# Substitutions in a minibinder against an Oceanidesulfovibrio protein

The target is a rhodanese domain-containing protein from Oceanidesulfovibrio.

Target sequence: MNEKTQQFVETMKKNAANLQAPDYYGEFGETLDKPSHQPDVERTPPRTLKPLLDDTVVIDVQESGSEKVKGAVSVNPKNYDWLIGQKQENHYVVVDDQPGESRAEVVAQHMISRNFPFVTILEGGISAWKDAGFATEAR

Starting binder: SSIEEAKKEQSKQVKKSIEKYAKVSKIEIEMVKDLPLSPEQKEEILIAFWRSQKEFFKKLKKKFKLSSDNIGFLYDTQKKLRQKLRDILESQ

Modelled complex:
Amino acid sequence: MNEKTQQFVETMKKNAANLQAPDYYGEFGETLDKPSHQPDVERTPPRTLKPLLDDTVVIDVQESGSEKVKGAVSVNPKNYDWLIGQKQENHYVVVDDQPGESRAEVVAQHMISRNFPFVTILEGGISAWKDAGFATEAR
Amino acid sequence: SSIEEAKKEQSKQVKKSIEKYAKVSKIEIEMVKDLPLSPEQKEEILIAFWRSQKEFFKKLKKKFKLSSDNIGFLYDTQKKLRQKLRDILESQ
């Protein structure tokens, strides 16, 4: 797990240690200004991500899979508490197991709406990663 | 109001800064097209570009208060640059 991902996990732990339910609609209770343009979320192929792993926070949004991309952090795809206080400047790649990366699309669009400019989706999800022969680990 | 005019002007300056970065990046990416690159060198270029985008955003954020429209424009601009670089590296 790279340093950026370790810091991501530490921020998640701090959020969980706070006993208040966080408000993830905007900056603590307000809807963020929506961009005037909602981008189509970019895909990152497995062969492109592989050399970038040390410079990327890989976000695993699988609900029930047994394996994740090696070094990835698993998050709840239905609750965005894990996103509070995270660094906007980091590169994020979202990974799921759904056809057409449909769950990853929802998560990535939400992150972009929260002003994260460097969010992409792993093309073909965990299956394509494994098919390329790249390392996984237990979720 | 003069507050809204100042926000609009800052947003224009951010957009111009992103466009300047994109213009330089496009030139640098096109120059890669003519280089005889090993697989390791291709990976080094990808890593350098990935890090450059992060560093540019950090500088931009220090200088300006960024709007959601600025973030969207940055996203679209960087997406095009990454696709261009990937296409060039794969064509070799």

All structures and binding effects described here are predicted by computation, and none has been measured in a laboratory.

## Helix 3 and the surface around target P39 and P117

The first mutant is K61→M + L74→I + Y75→N + Q78→P. In the starting binder, K61 hydrogen-bonds to target Q88, L74 rests on target P117, and Q78 grazes target F118. Binder Y75 lies against target P39, I112 and P117 and hydrogen-bonds to the target backbone at E42 and V119. The combination is predicted to be very harmful, and no reliable binding pose emerges. Losing the ring and putting proline inside a helix are both plausible causes.

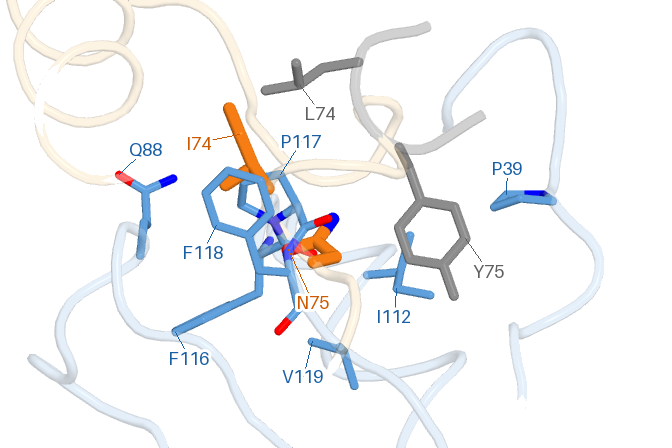
Y75→N and L74→I overlaid on the earlier pose, with old side chains gray, new ones orange, and target residues including P39, I112 and P117 blue. Dashes in these pictures mark polar contacts in a single prediction; some don't hold up in repeat predictions, and the text doesn't count them.

G72→Y changes a helix 3 glycine that has no stable target contact. It is predicted to be helpful and becomes the best design so far. The tyrosine reaches target P35, P39 and I112, probably covering nonpolar surface that glycine leaves bare.

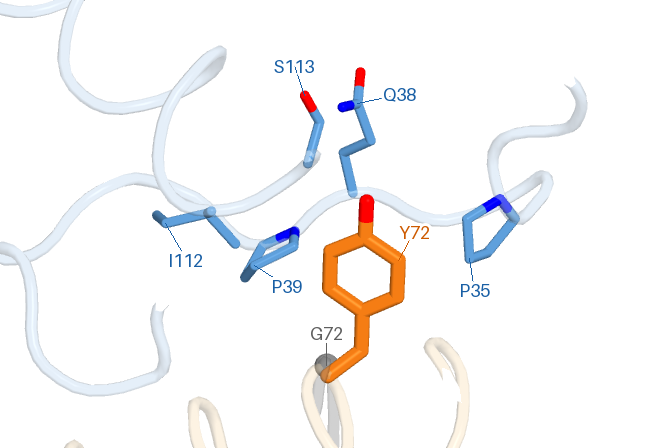
G72→Y beside target P35, Q38, P39 and I112.

Next comes W50→T + I71→D + Y75→I + K79→N. Binder W50, on helix 2, contacts target L52, D55 and H91 and hydrogen-bonds to target D55, T56 and H91. Near binder Y75, I71 touches target N115 and P117, while K79 meets target E42 and the D40 backbone. This mutant is predicted to be severely harmful and cannot be placed confidently on the target. It probably strips away too much packing at once.

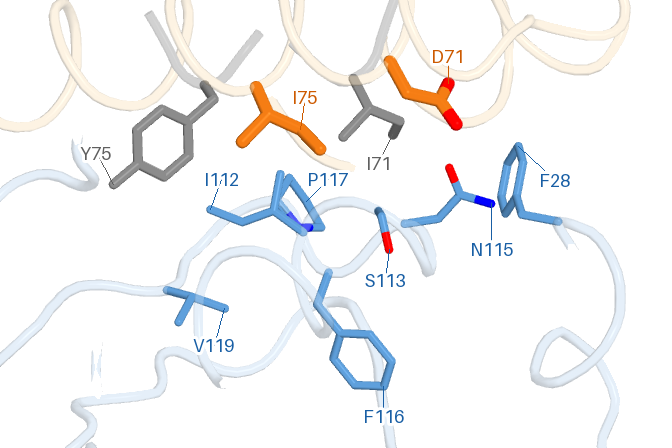
Y75→I and I71→D near target I112, N115 and P117.

In Q41→D + K58→I + K59→N + S68→Q, binder Q41 and K59 have no lasting target contacts, K58 touches target E89, and S68 hydrogen-bonds to target N115. The set is predicted to be helpful, and all four substitutions are carried forward with Y72. Binder I58 still touches target E89, while Q68 keeps the hydrogen bond, lies against target P35 and N115, and bonds to the target S113 backbone. The pose shifts, bringing binder Y72 onto target Q38 and binder D76 onto target P39. Glutamine's reach is an attractive explanation, though this mutant does not isolate it.

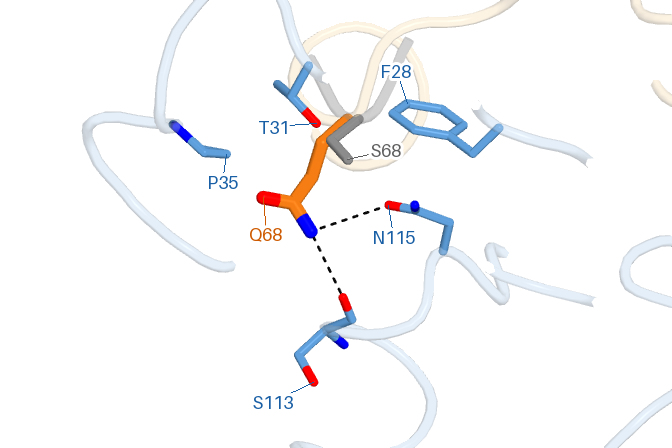
S68→Q with target P35, S113 and N115.

## Helix 2 beside target P51

Binder E43 leans on target P51, and E43→L is predicted to be very harmful. Leucine finds no stable contact, the binder moves, and its W50 loses hold of target D55 and T56. That indirect loss may account for the damage, but the contacts do not explain why leucine provokes it.

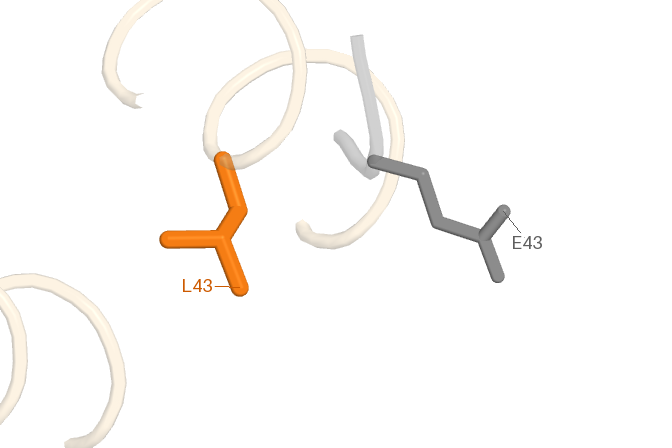
E43→L, with the old binder overlaid on the new pose and no target residue near enough to draw.

K7→L + E43→Y + Q68→D + Y75→Q spans all three binder helices. The old residues touch, respectively, target L32, target P51, the area around target N115, and the target's P39, I112 and P117 patch. The changes are predicted to be strongly harmful, leaving no dependable pose. With four contacts altered, none can be singled out.

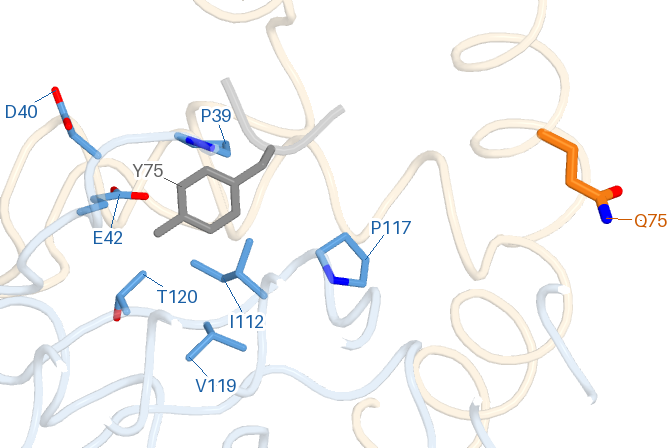
Y75→Q overlaid on the earlier pose, among target P39, E42, I112, P117 and V119.

## Helix 3 along target N115 and I112

I71→S shrinks the binder side chain lying across target N115 and P117. This is predicted to be harmful. Serine touches and hydrogen-bonds to target N115 but no longer reaches P117, and in the shifted pose binder Q68 loses its own bond to that asparagine. The new hydrogen bond seems a poor exchange for nonpolar packing.

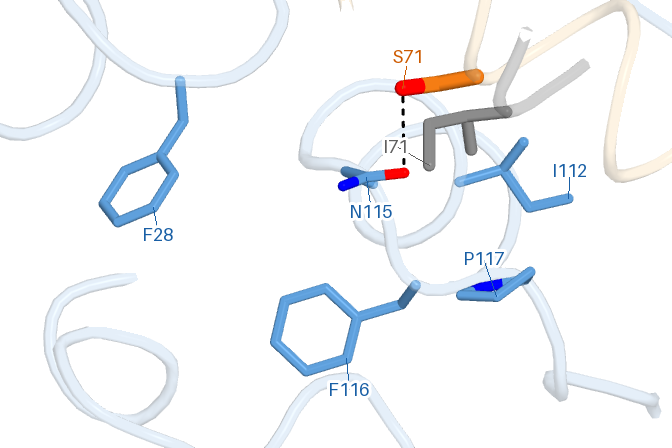
I71→S near target I112, N115 and P117.

Q68→S restores the starting residue where glutamine contacts target P35, S113 and N115. The reversal is predicted to be harmful. Serine keeps only the bond to target N115, and binder D76 leaves target P39 as the pose changes. Glutamine therefore contributes in its own right, probably because it is long enough to engage several target residues together.

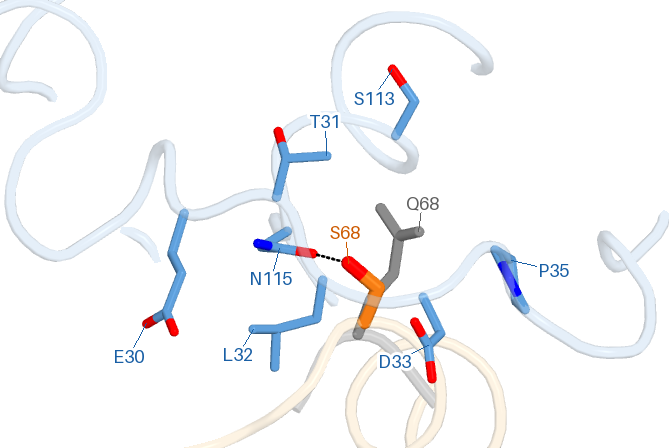
Q68→S with target P35, S113 and N115.

Y72→F removes the hydroxyl from a ring that contacts target H37, Q38, P39 and I112 and hydrogen-bonds to that Q38. It is predicted to be harmless, with no real gain, so tyrosine stays. Phenylalanine loses the hydrogen bond but retains the packing and adds target P35, suggesting that the ring matters more than the hydroxyl.

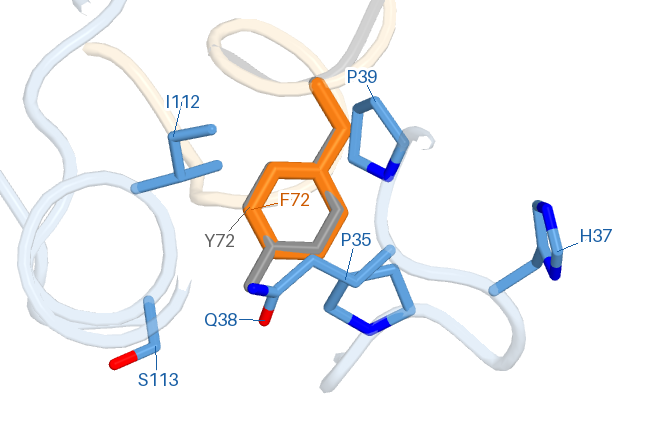
Y72→F against target P35, H37, Q38, P39 and I112.

In K7→R + K54→R + Y75→H + Q78→V, binder K7 touches target L32, and K54 contacts target E89 and N90 close to the like-charged target K4. Binder Y75 covers its proline patch, and Q78 brushes target F118. Together the substitutions are predicted to be harmful. Binder V78 settles on target F118, but R7 loses its contact and R54 sits near both K4 and K87 of the target. Binder H75 keeps target I112 and P117 while giving up P39 and the backbone bonds. The smaller ring and charge repulsion may both contribute.

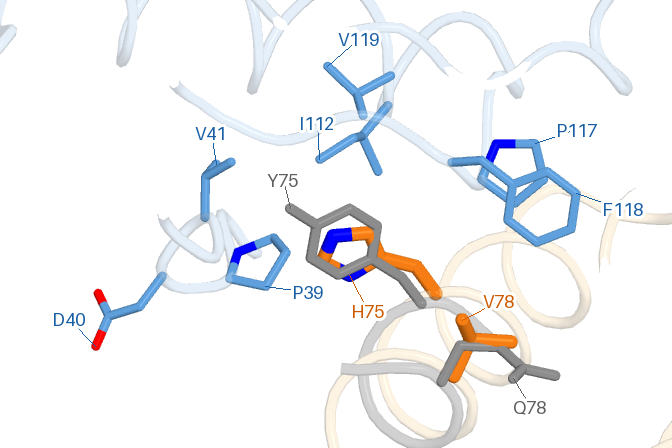
Y75→H and Q78→V near target P39, I112, P117 and F118.

E43→A + Q68→R + Y72→V + Y75→F alters the binder's contacts with target P51 and N115, along with both rings over target P39 and I112. The result is predicted to be very harmful. Binder A43 still touches target P51, and R68 still bonds to target S113 and N115. However, binder V72 reaches only target H37, and F75 keeps its packing without the backbone bonds. Those two losses are reasonable suspects, though neither is tested alone.

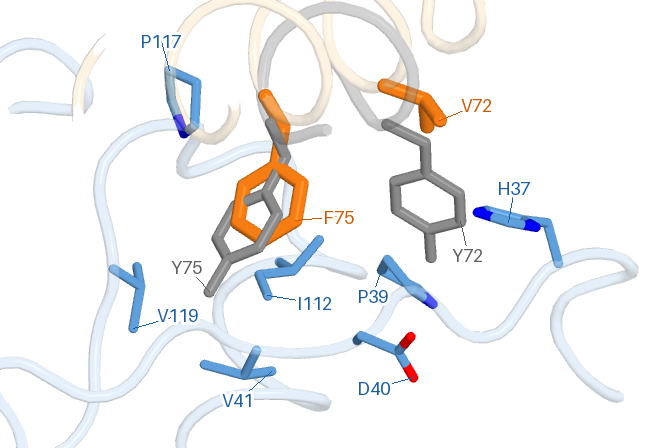
Y75→F and Y72→V with target H37, P39, I112 and P117.

## The shared face of helices 2 and 3

Another mutant is R51→E + L66→S + Y75→F + R86→I. Binder R51 forms a salt bridge with target D55, loop residue L66 skims target F28, and Y75 bonds to the target backbone. Binder R86 pairs with target E42 and touches target P45 and T48. This set is predicted to be severely harmful and yields no trustworthy pose. Removing two positive partners of target acids, along with the tyrosine hydroxyl, probably costs too much polar complementarity.

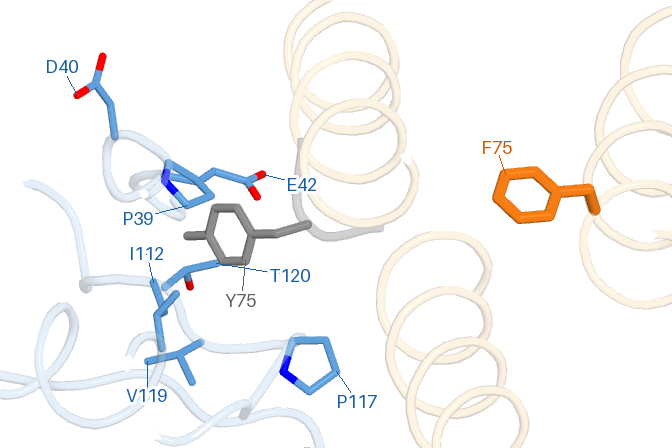
Y75→F overlaid on the earlier pose, near target P39, E42, P117 and V119.

L46→M + I47→K + I58→L + I71→D replaces four aliphatic residues. Binder L46 lightly touches target P51 and L52, I47 rests on target L52, I58 on target E89, and I71 on target N115 and P117. The mutant is predicted to be strongly harmful. Binder L58 keeps its contact, but M46 disengages and K47 only grazes target L52. Binder D71 bonds to the target N115 backbone and, like serine there, loses target P117. Placing charges at two largely nonpolar contacts is a likely problem.

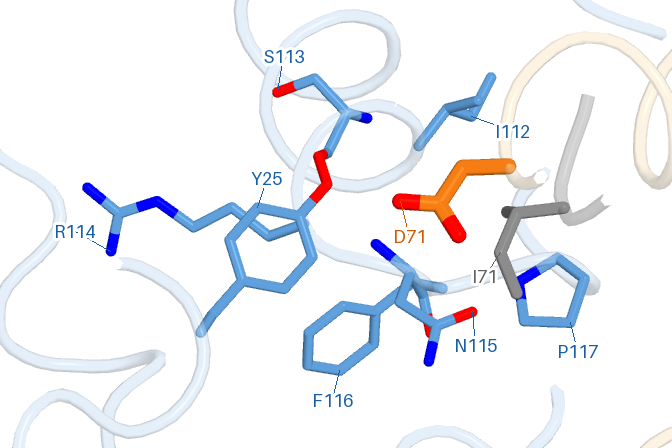
I71→D beside target I112, N115 and P117.

R51→E + F57→L + K61→S + Y72→V involves the binder's R51 salt bridge to target D55 and its Y72 ring over target P39. Binder F57 nestles among target Q88, E89, P117 and F118, while K61 bonds to target Q88 and pairs with target E89. These changes are predicted to be very harmful. Binder E51 now faces a like charge, and neighboring W50 loses target D55 and T56, perhaps because repulsion displaces the helix. The smaller residues also shed contacts: binder L57 loses target Q88, S61 disengages, and V72 touches only target P35 and H37.

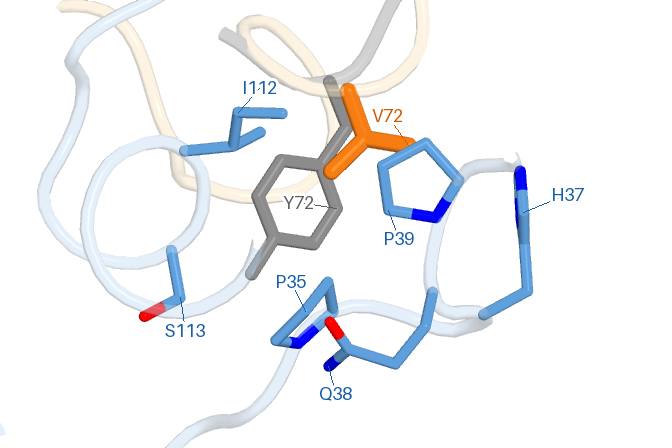
Y72→V near target P35, H37, P39 and I112.

Y75→G removes the side chain that covers target P39, I112 and P117 and bonds to the target backbone. On its own it is predicted to be harmful. Glycine scarcely reaches target P117, and binder Y72 also loses target Q38 and P39. Binder Y75 thus appears to support the neighboring ring as well as making its own contacts.

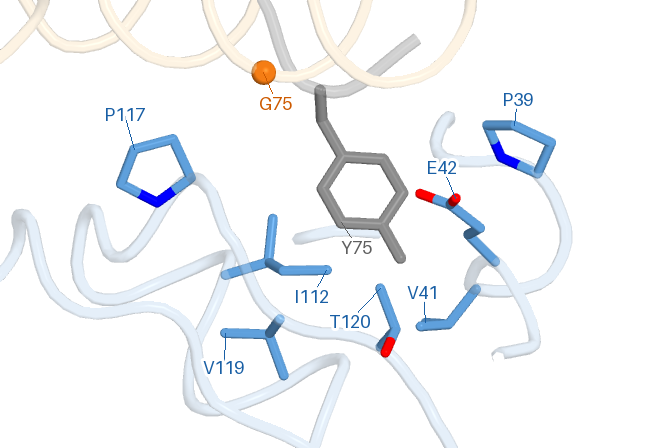
Y75→G with target P39, E42, I112, P117 and V119.

In E43→D + F57→W + Y72→K + R86→M, the old residues' target partners include P51, F118, P39 and E42, respectively. The combination is predicted to be severely harmful. Binder D43 and W57 keep their predecessors' partners, but K72 makes no stable contact, and M86 retains only target T48. The missing ring and salt bridge are plausible causes, although the bulk of tryptophan cannot be ruled out.

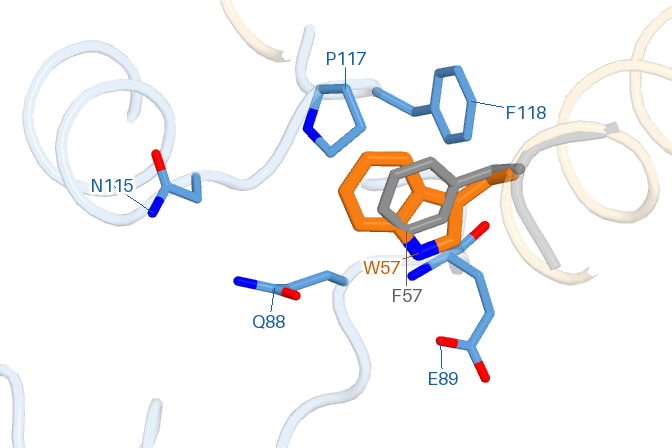
F57→W near target Q88, E89, P117 and F118, with the old binder overlaid on the new pose.

## The rim near target P35

D69→A trims a helix 3 residue that only brushes target P35. It is predicted to be harmless but no improvement, so the best design so far stands. Alanine makes a similarly faint contact with target S36, consistent with a peripheral position. Elsewhere, binder Y21 and S25 bond to target N15 and binder E28 meets target M12, without evident benefit.

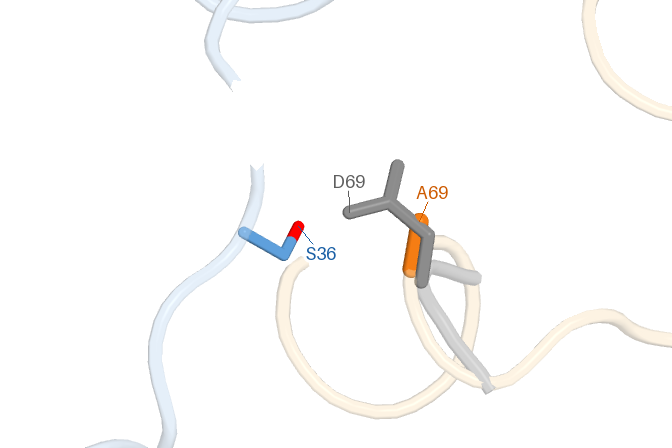
D69→A beside target S36, with the old binder overlaid on the new pose.

## The whole interface

The best design overall carries Q41→D + K58→I + K59→N + S68→Q + G72→Y and is predicted to be far better than the starting binder.

Final binder: SSIEEAKKEQSKQVKKSIEKYAKVSKIEIEMVKDLPLSPEDKEEILIAFWRSQKEFFINLKKKFKLSQDNIYFLYDTQKKLRQKLRDILESQ

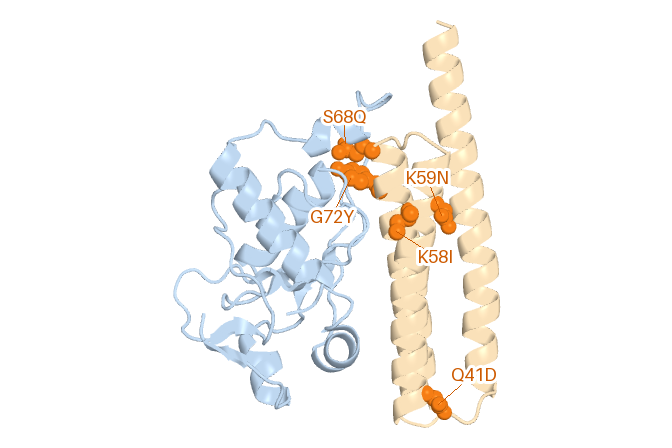
The final complex, with the target pale blue, the binder pale orange, and side chains that differ from the start as orange spheres.

The predictions favor a binder helix that covers the target's P39, I112 and P117 surface. Binder position 72 suits an aromatic ring, either tyrosine or phenylalanine. Position 75 favors tyrosine, which combines packing with hydrogen bonds to the target backbone. Nonpolar isoleucine at 71 and long, polar glutamine at 68 each do better than serine around target N115.

On binder helix 2, the predictions favor keeping glutamate at 43 over leucine. Binder W50 and F57 provide broad aromatic contacts, while R51 pairs with target D55, K61 with target E89, and R82 and R86 of helix 3 with target E42. Support for these aromatics and salt bridges is less direct, since none is changed alone. The designs to avoid appear to be those that shrink the helix 3 rings, put charges on nonpolar contacts, or set an acid opposite target D55.